The target was the biotin carboxyl carrier protein subunit of acetyl-CoA carboxylase from Pseudomonadota, or possibly one domain of it. The site ran across strands and neighboring loops, where exposed methionine, isoleucine and proline side chains lay among glutamates and aspartates.

Target sequence: MKSVSIKSEITGTVCSIVAAVGQQVEEDDIIVLIESMKMEIPAQAPCAGIITQILPQEGDLINEDDVIAIIEAP

The starting design, a helical minibinder of 78 residues: SSARVRRIKALARELFRYLVTHVRMSDDEYAVLERLLSKIESIDESSSYSEARRLLRLMAFLAAALIERERRRRRAAR

Computed backbone of the complex, before any changes:
Amino acid sequence: MKSVSIKSEITGTVCSIVAAVGQQVEEDDIIVLIESMKMEIPAQAPCAGIITQILPQEGDLINEDDVIAIIEAP
Amino acid sequence: SSARVRRIKALARELFRYLVTHVRMSDDEYAVLERLLSKIESIDESSSYSEARRLLRLMAFLAAALIERERRRRRAAR
């Protein structure tokens, strides 16, 4: 299995954490919603796998290229 | 897969040109869209179709919101 990092593509505030540690996800499943430009912008899984970490909390500022979550992929 | 990445880059360029031509954007909005285009252009065509697709989807999501805002602005200004 390989460790895959999910990074934010934008700077914003985490407004919702949709997925949970231990959850099986598929490619494009939403992990968190980030508020920026008055929009809720999804950060999505790049591949199938199991989420092992979710780094931010709701309300946290996240910068472009910050790691949001880690997935263990087959 | 390189052909799909090249197509994604071409679509991103066309979308950006459309936005710059037709939509009033703040400096911050412009910077985000320009950065997304730059990321897409930098993708190695041989290796990262999924990444290119995700970035284009994000760009398209933002573009749709900005285009709808511009349509509302033009209606309100009449």

The binder met the site with its second and third helices. A script chose the substitutions, and each candidate was built on the best design so far, the incumbent, and compared with it. All structures and outcomes here were computed rather than measured, with each predicted complex judged at its interface.

The first candidate, Arg57→Thr in helix 3, was predicted to be damaging. The arginine had formed a salt bridge, a pairing of opposite charges, with the target's Asp28. With threonine there, the binder could not be placed reliably on the target. The long, charged side chain presumably supplied something that a short, neutral one could not.

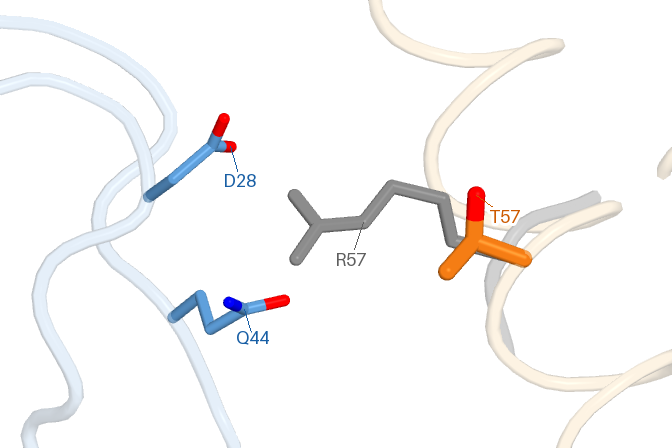
Arg57→Thr near target Asp28 and Gln44, with the old side chain in gray, the new one in orange and target residues in blue. These views use one predicted model apiece and draw its polar contacts as dashes; only those that persist from model to model count as bonds in the text.

Leu55→Val + Arg57→Glu + Leu58→Tyr + Leu62→His, all in helix 3, was predicted to destabilize the complex severely. Binder Leu55 and Leu58 had rested against target Glu9, and Leu62 against target Met37 and Ile41. No trustworthy arrangement emerged for the variant. Reversing the charge that faced target Asp28 and making a hydrophobic contact more polar were both plausible costs, but the four changes could not be separated.

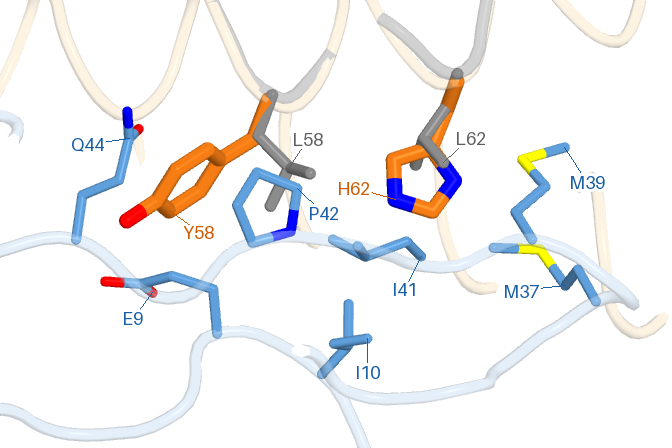
Leu62→His and Leu58→Tyr, overlaid on the earlier design's pose, with target residues including Glu9, Met37 and Ile41.

With Lys39→His + Leu55→Ile, the design was expected to be a weaker binder. From helix 2, Lys39 had bridged to three target acids, Glu9, Glu64 and Asp65, while Leu55 lay against the first of them. The new binding geometry was uncertain. Histidine is shorter than lysine and mostly uncharged, so it probably suited this acidic cluster less well, although the isoleucine may also have mattered.

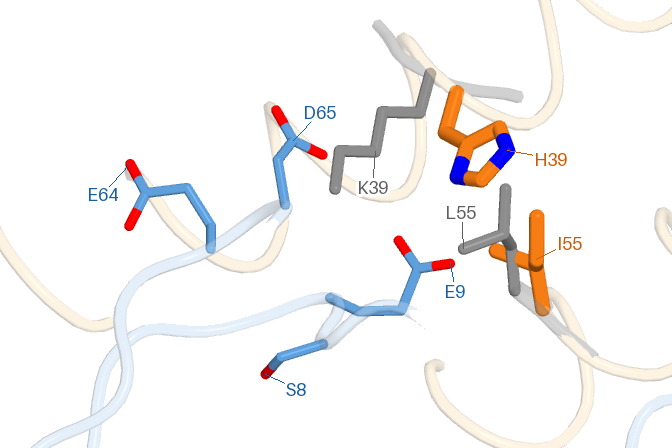
Lys39→His and Leu55→Ile beside target Ser8, Glu9, Glu64 and Asp65.

Next came Arg35→Glu + Leu36→Met + Arg57→Lys + Leu58→Arg, predicted to be strongly deleterious. In helix 2, Arg35 had paired with target Glu64, and Leu36 had only grazed target Glu9. The helix 3 changes kept the positive charge facing target Asp28 and added another where a leucine had packed. Repulsion between the new glutamate and Glu64 was a reasonable suspect, but there was no dependable model of the complex in which to check.

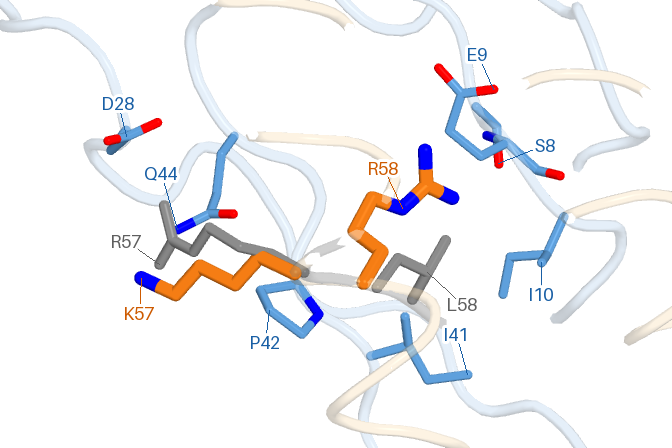
Arg57→Lys and Leu58→Arg, superimposed on the earlier design's pose, with target residues including Glu9, Asp28 and Pro42.

Leu55→Val + Leu62→Arg was predicted to be highly damaging. Valine shortened the side chain beside target Glu9, and arginine brought a charge to the position facing target Met37 and Ile41. The binder's placement was again unresolved. Burying a charge among hydrophobic groups is generally costly, which may explain part of the result.

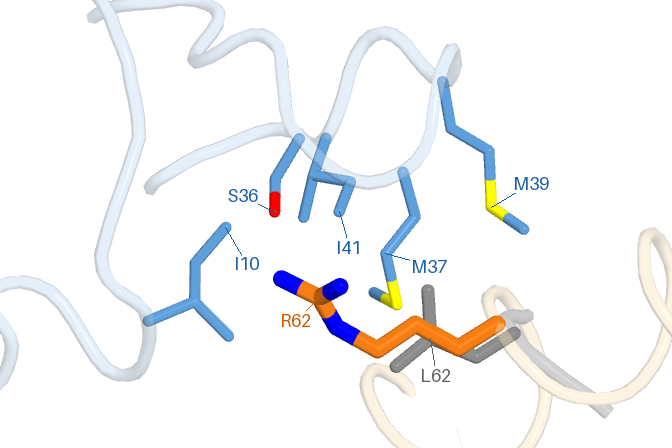
Leu62→Arg, laid onto the earlier design's pose, near target Met37, Met39 and Ile41.

Leu62→Ile, still made on the starting design, was predicted to stabilize the complex. Isoleucine kept the contacts with target Met37 and Ile41 and also reached Met39. It is as large and as hydrophobic as leucine but branches closer to the backbone, so the gain probably came from shape. Although binder Lys39 lost its salt bridge to target Glu64, this candidate became the incumbent.

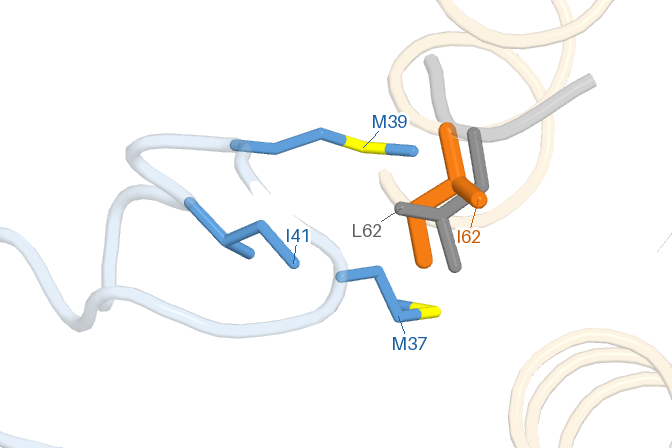
Leu62→Ile among target Met37, Met39 and Ile41.

In helix 2, Asp28→Glu was predicted to be beneficial. The binder's aspartate, not to be confused with the target's own Asp28, had made no lasting contact across the interface. Glutamate has the same charge and one more methylene, and that reach apparently let it settle against target Met37. Binder Arg35 meanwhile traded a salt bridge with target Asp65 for one with Glu9. The substitution was kept alongside Ile62.

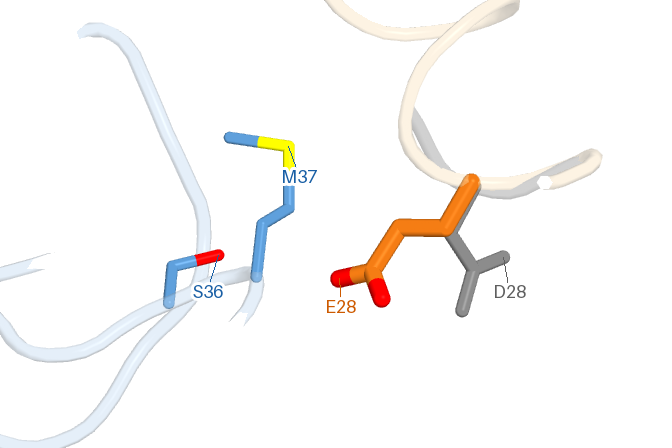
The binder's Asp28→Glu next to target Ser36 and Met37.

The pair Lys39→Glu + Arg57→Met was expected to give a much weaker binder. Where lysine had bridged to target Glu9, the glutamate put a negative charge close to both Glu9 and Glu64. Methionine gave up the salt bridge to target Asp28 and found no other partner. Two attractions had gone and a repulsion had appeared, which together probably explained the large drop.

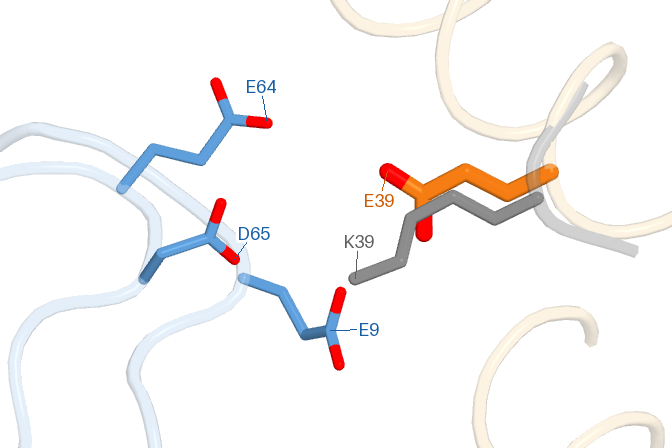
Lys39→Glu facing target Glu9, Glu64 and Asp65.

Ser50→Gly + Glu51→Arg, near the start of helix 3, was predicted to be advantageous. The serine had by then only brushed target Glu27, and glycine made no regular contact. Binder Glu51 had lacked a target partner, whereas the arginine formed a salt bridge with target Glu9. The surrounding network shifted too: binder Arg35 let go of Glu9, while Lys39 gained a hydrogen bond to that residue's backbone and paired again with target Glu64. A positive charge beside an acidic loop seemed the likelier source of the gain, though it was not tested alone. Both substitutions were carried forward.

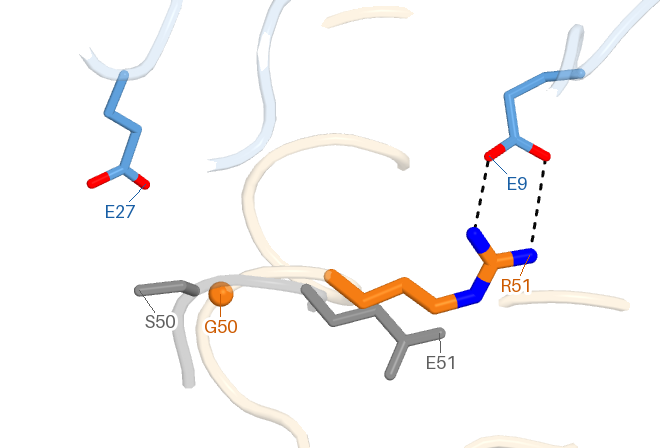
Glu51→Arg and Ser50→Gly with target Glu9 and Glu27.

Arg51→Glu + Arg53→Gln was predicted to destabilize the complex greatly. The two arginines had held separate target loops, Arg51 through Glu9 and Arg53 through Glu27 and Asp28, and neither replacement stayed in touch with the target. Binder Lys39 also lost its backbone hydrogen bond and its packing against target Glu64. The likely lesson was that removing positive charge at both loops at once was expensive.

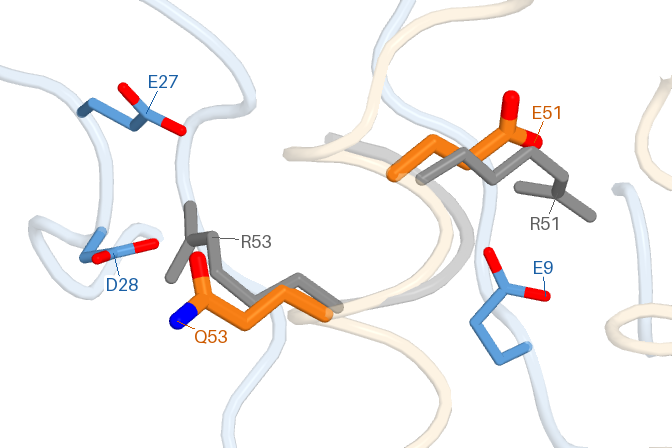
Arg53→Gln and Arg51→Glu with target Glu9, Glu27 and Asp28.

Over in helix 1, Arg4→Lys was predicted to be neutral. Neither side chain engaged the target, and the charge was unchanged, so there was little reason for the interface to respond. The incumbent stayed.

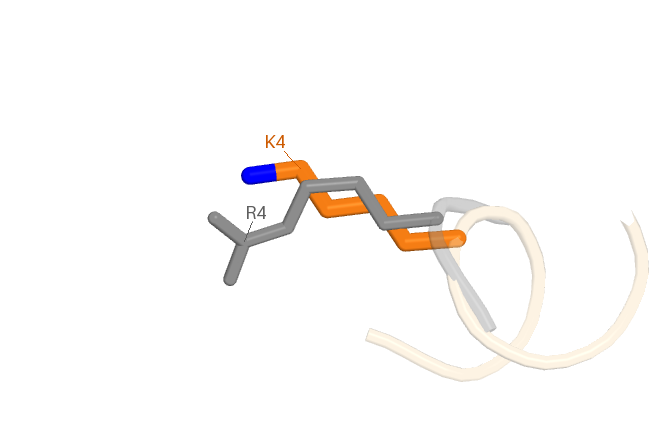
Arg4→Lys, with no target residue near enough to be drawn.

Leu55→His was predicted to be deleterious. Histidine lay against target Glu9 as leucine had, and even added a hydrogen bond to it. However, binder Lys39 and Arg51 both lost their salt bridges to that glutamate, and Lys39 lost its hydrogen bond to the backbone there. The histidine seems to have competed with its own neighbors, showing how one new bond can cost several existing ones.

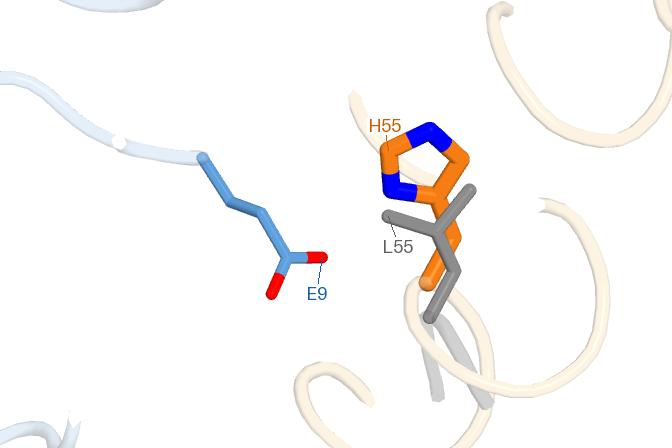
Leu55→His against target Glu9.

For Val32→Tyr + Arg35→Lys + Lys39→Arg + Arg57→Asn, the predicted effect was very damaging. The tyrosine kept valine's contact with target Met37, added Ile10 and hydrogen-bonded to the backbone of Glu9. The swapped basic residues preserved their salt bridges. On the other side of the ledger, asparagine did not hold target Asp28, and binder Ile62 came away from target Met37. Those losses may have outweighed the gains, but the contacts did not fully explain so large a decline.

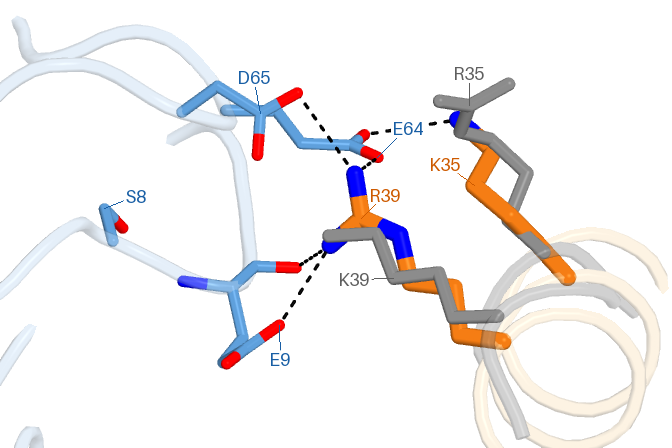
Lys39→Arg and Arg35→Lys near target Ser8, Glu9, Glu64 and Asp65.

Arg54→Lys in helix 3 was predicted to be tolerated, with no clear change. Lysine reproduced the salt bridge to target Glu27 and the hydrogen bond to the backbone of Pro46, while its packing moved from Pro46 to Glu27. That was apparently a fair imitation, even though binder Arg53 lost its bridge to target Asp28. The incumbent kept its arginine.

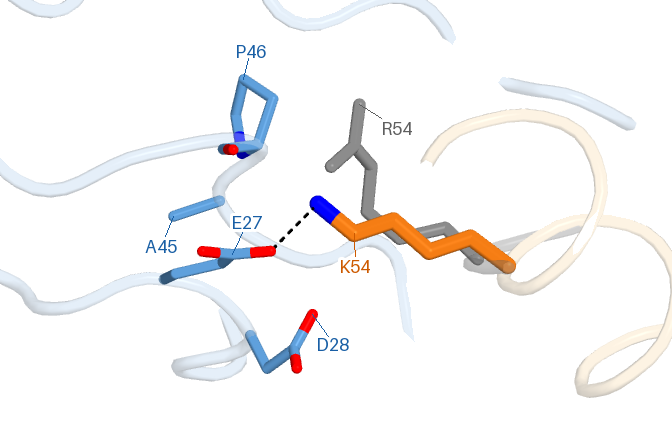
Arg54→Lys beside target Glu27, Asp28, Ala45 and Pro46.

The candidate with Ile40→Val + Ile43→Val + Ser46→Glu + Phe61→Ile was expected to be a stronger binder. The first three positions, in helix 2 and the following loop, had no persistent target contact before or after. In helix 3, phenylalanine had covered target Ile41 and Pro42, whereas isoleucine touched only Pro42. Binder Arg54 gained a salt bridge to target Asp28 and packed against it and Gln44, while binder Arg57 lost its own bridge to Asp28. Lys39 and Arg54 also lost their hydrogen bonds to the target backbone. The smaller residue at 61 may have let the helix sit differently, but indirect effects of the other three were possible too. All four entered the incumbent.

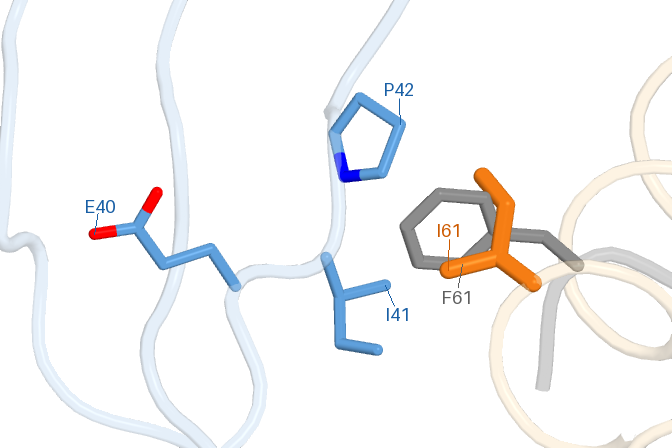
Phe61→Ile with target Glu40, Ile41 and Pro42.

Tried again on this incumbent, Arg54→Lys was predicted to be damaging. Lysine bridged to target Glu27 and Asp28 just as arginine did, but no longer packed against Asp28 or Gln44. Binder Leu58 slipped off target Pro42, although Arg57 regained its salt bridge. Arginine's broad, flat end had apparently taken on packing that lysine could not match, so a previously harmless swap now carried a cost.

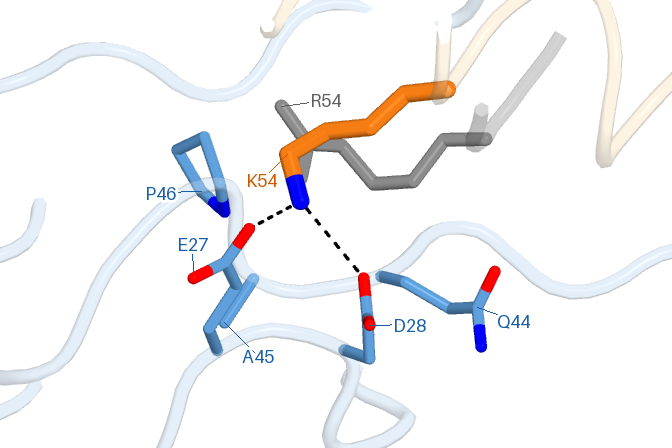
Arg54→Lys with target Glu27, Asp28, Gln44, Ala45 and Pro46.

At the same position, Arg54→Tyr was predicted to be roughly neutral. Tyrosine gave up both salt bridges but lay against target Glu9 and Gln44 and hydrogen-bonded to the backbone of Pro42. Binder Arg57 picked up target Asp28 and a hydrogen bond to Gln44. Packing and a helpful neighbor seem to have made up for the missing charge. The substitution was not adopted.

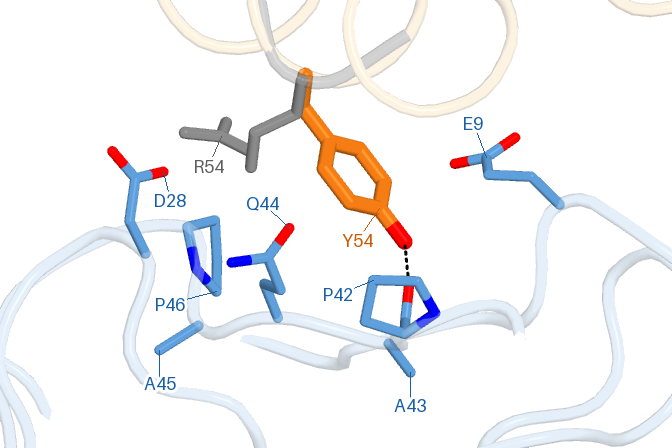
Arg54→Tyr with target residues including Glu9, Asp28, Pro42 and Gln44.

The best design overall carried Asp28→Glu + Ile40→Val + Ile43→Val + Ser46→Glu + Ser50→Gly + Glu51→Arg + Phe61→Ile + Leu62→Ile. Its interface was modelled with confidence, and it was expected to be a far stronger binder than the starting design.

Its sequence: SSARVRRIKALARELFRYLVTHVRMSDEEYAVLERLLSKVESVDEESSYGRARRLLRLMAIIAAALIERERRRRRAAR

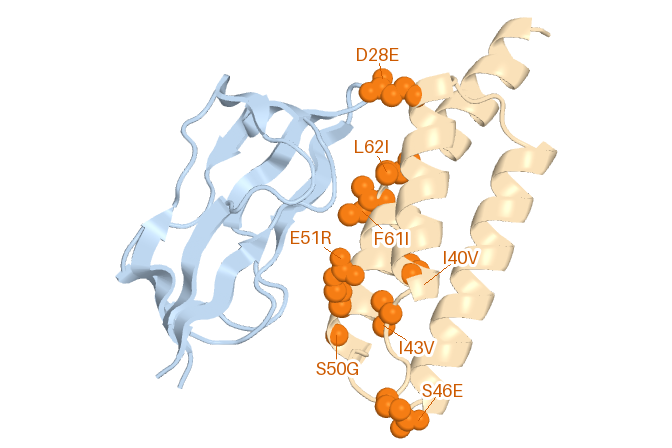
The whole final complex, with the target in pale blue, the binder in pale orange and side chains that differ from the start as orange spheres.

The predictions favored a binder that combined hydrophobic packing with well-placed positive charges. Binder Leu58, Ile61, Ile62, Ala65 and Leu66 covered the target's Met37, Met39, Ile41 and Pro42, with isoleucine preferred to leucine at 62. From helix 2, Glu28, Glu29 and Val32 closed around target Met37, with the longer acid preferred at 28. Basic side chains at binder positions 35, 39 and 51 met the target's Glu9, Glu64 and Asp65, with leucine beside them at 55. Arginines at 53, 54 and 57 served the region of target Glu27, Asp28 and Gln44, and tyrosine was an acceptable alternative at 54.

The predictions argued against acidic residues facing the acidic loops, a histidine at 55 competing for target Glu9, and lysine at 54 in the best design. Every candidate that replaced Arg57 also fared worse, even though its salt bridge was absent from the best design. Polar or charged residues at 62 looked unfavorable, although they, like the charge reversals, were only tried alongside other substitutions.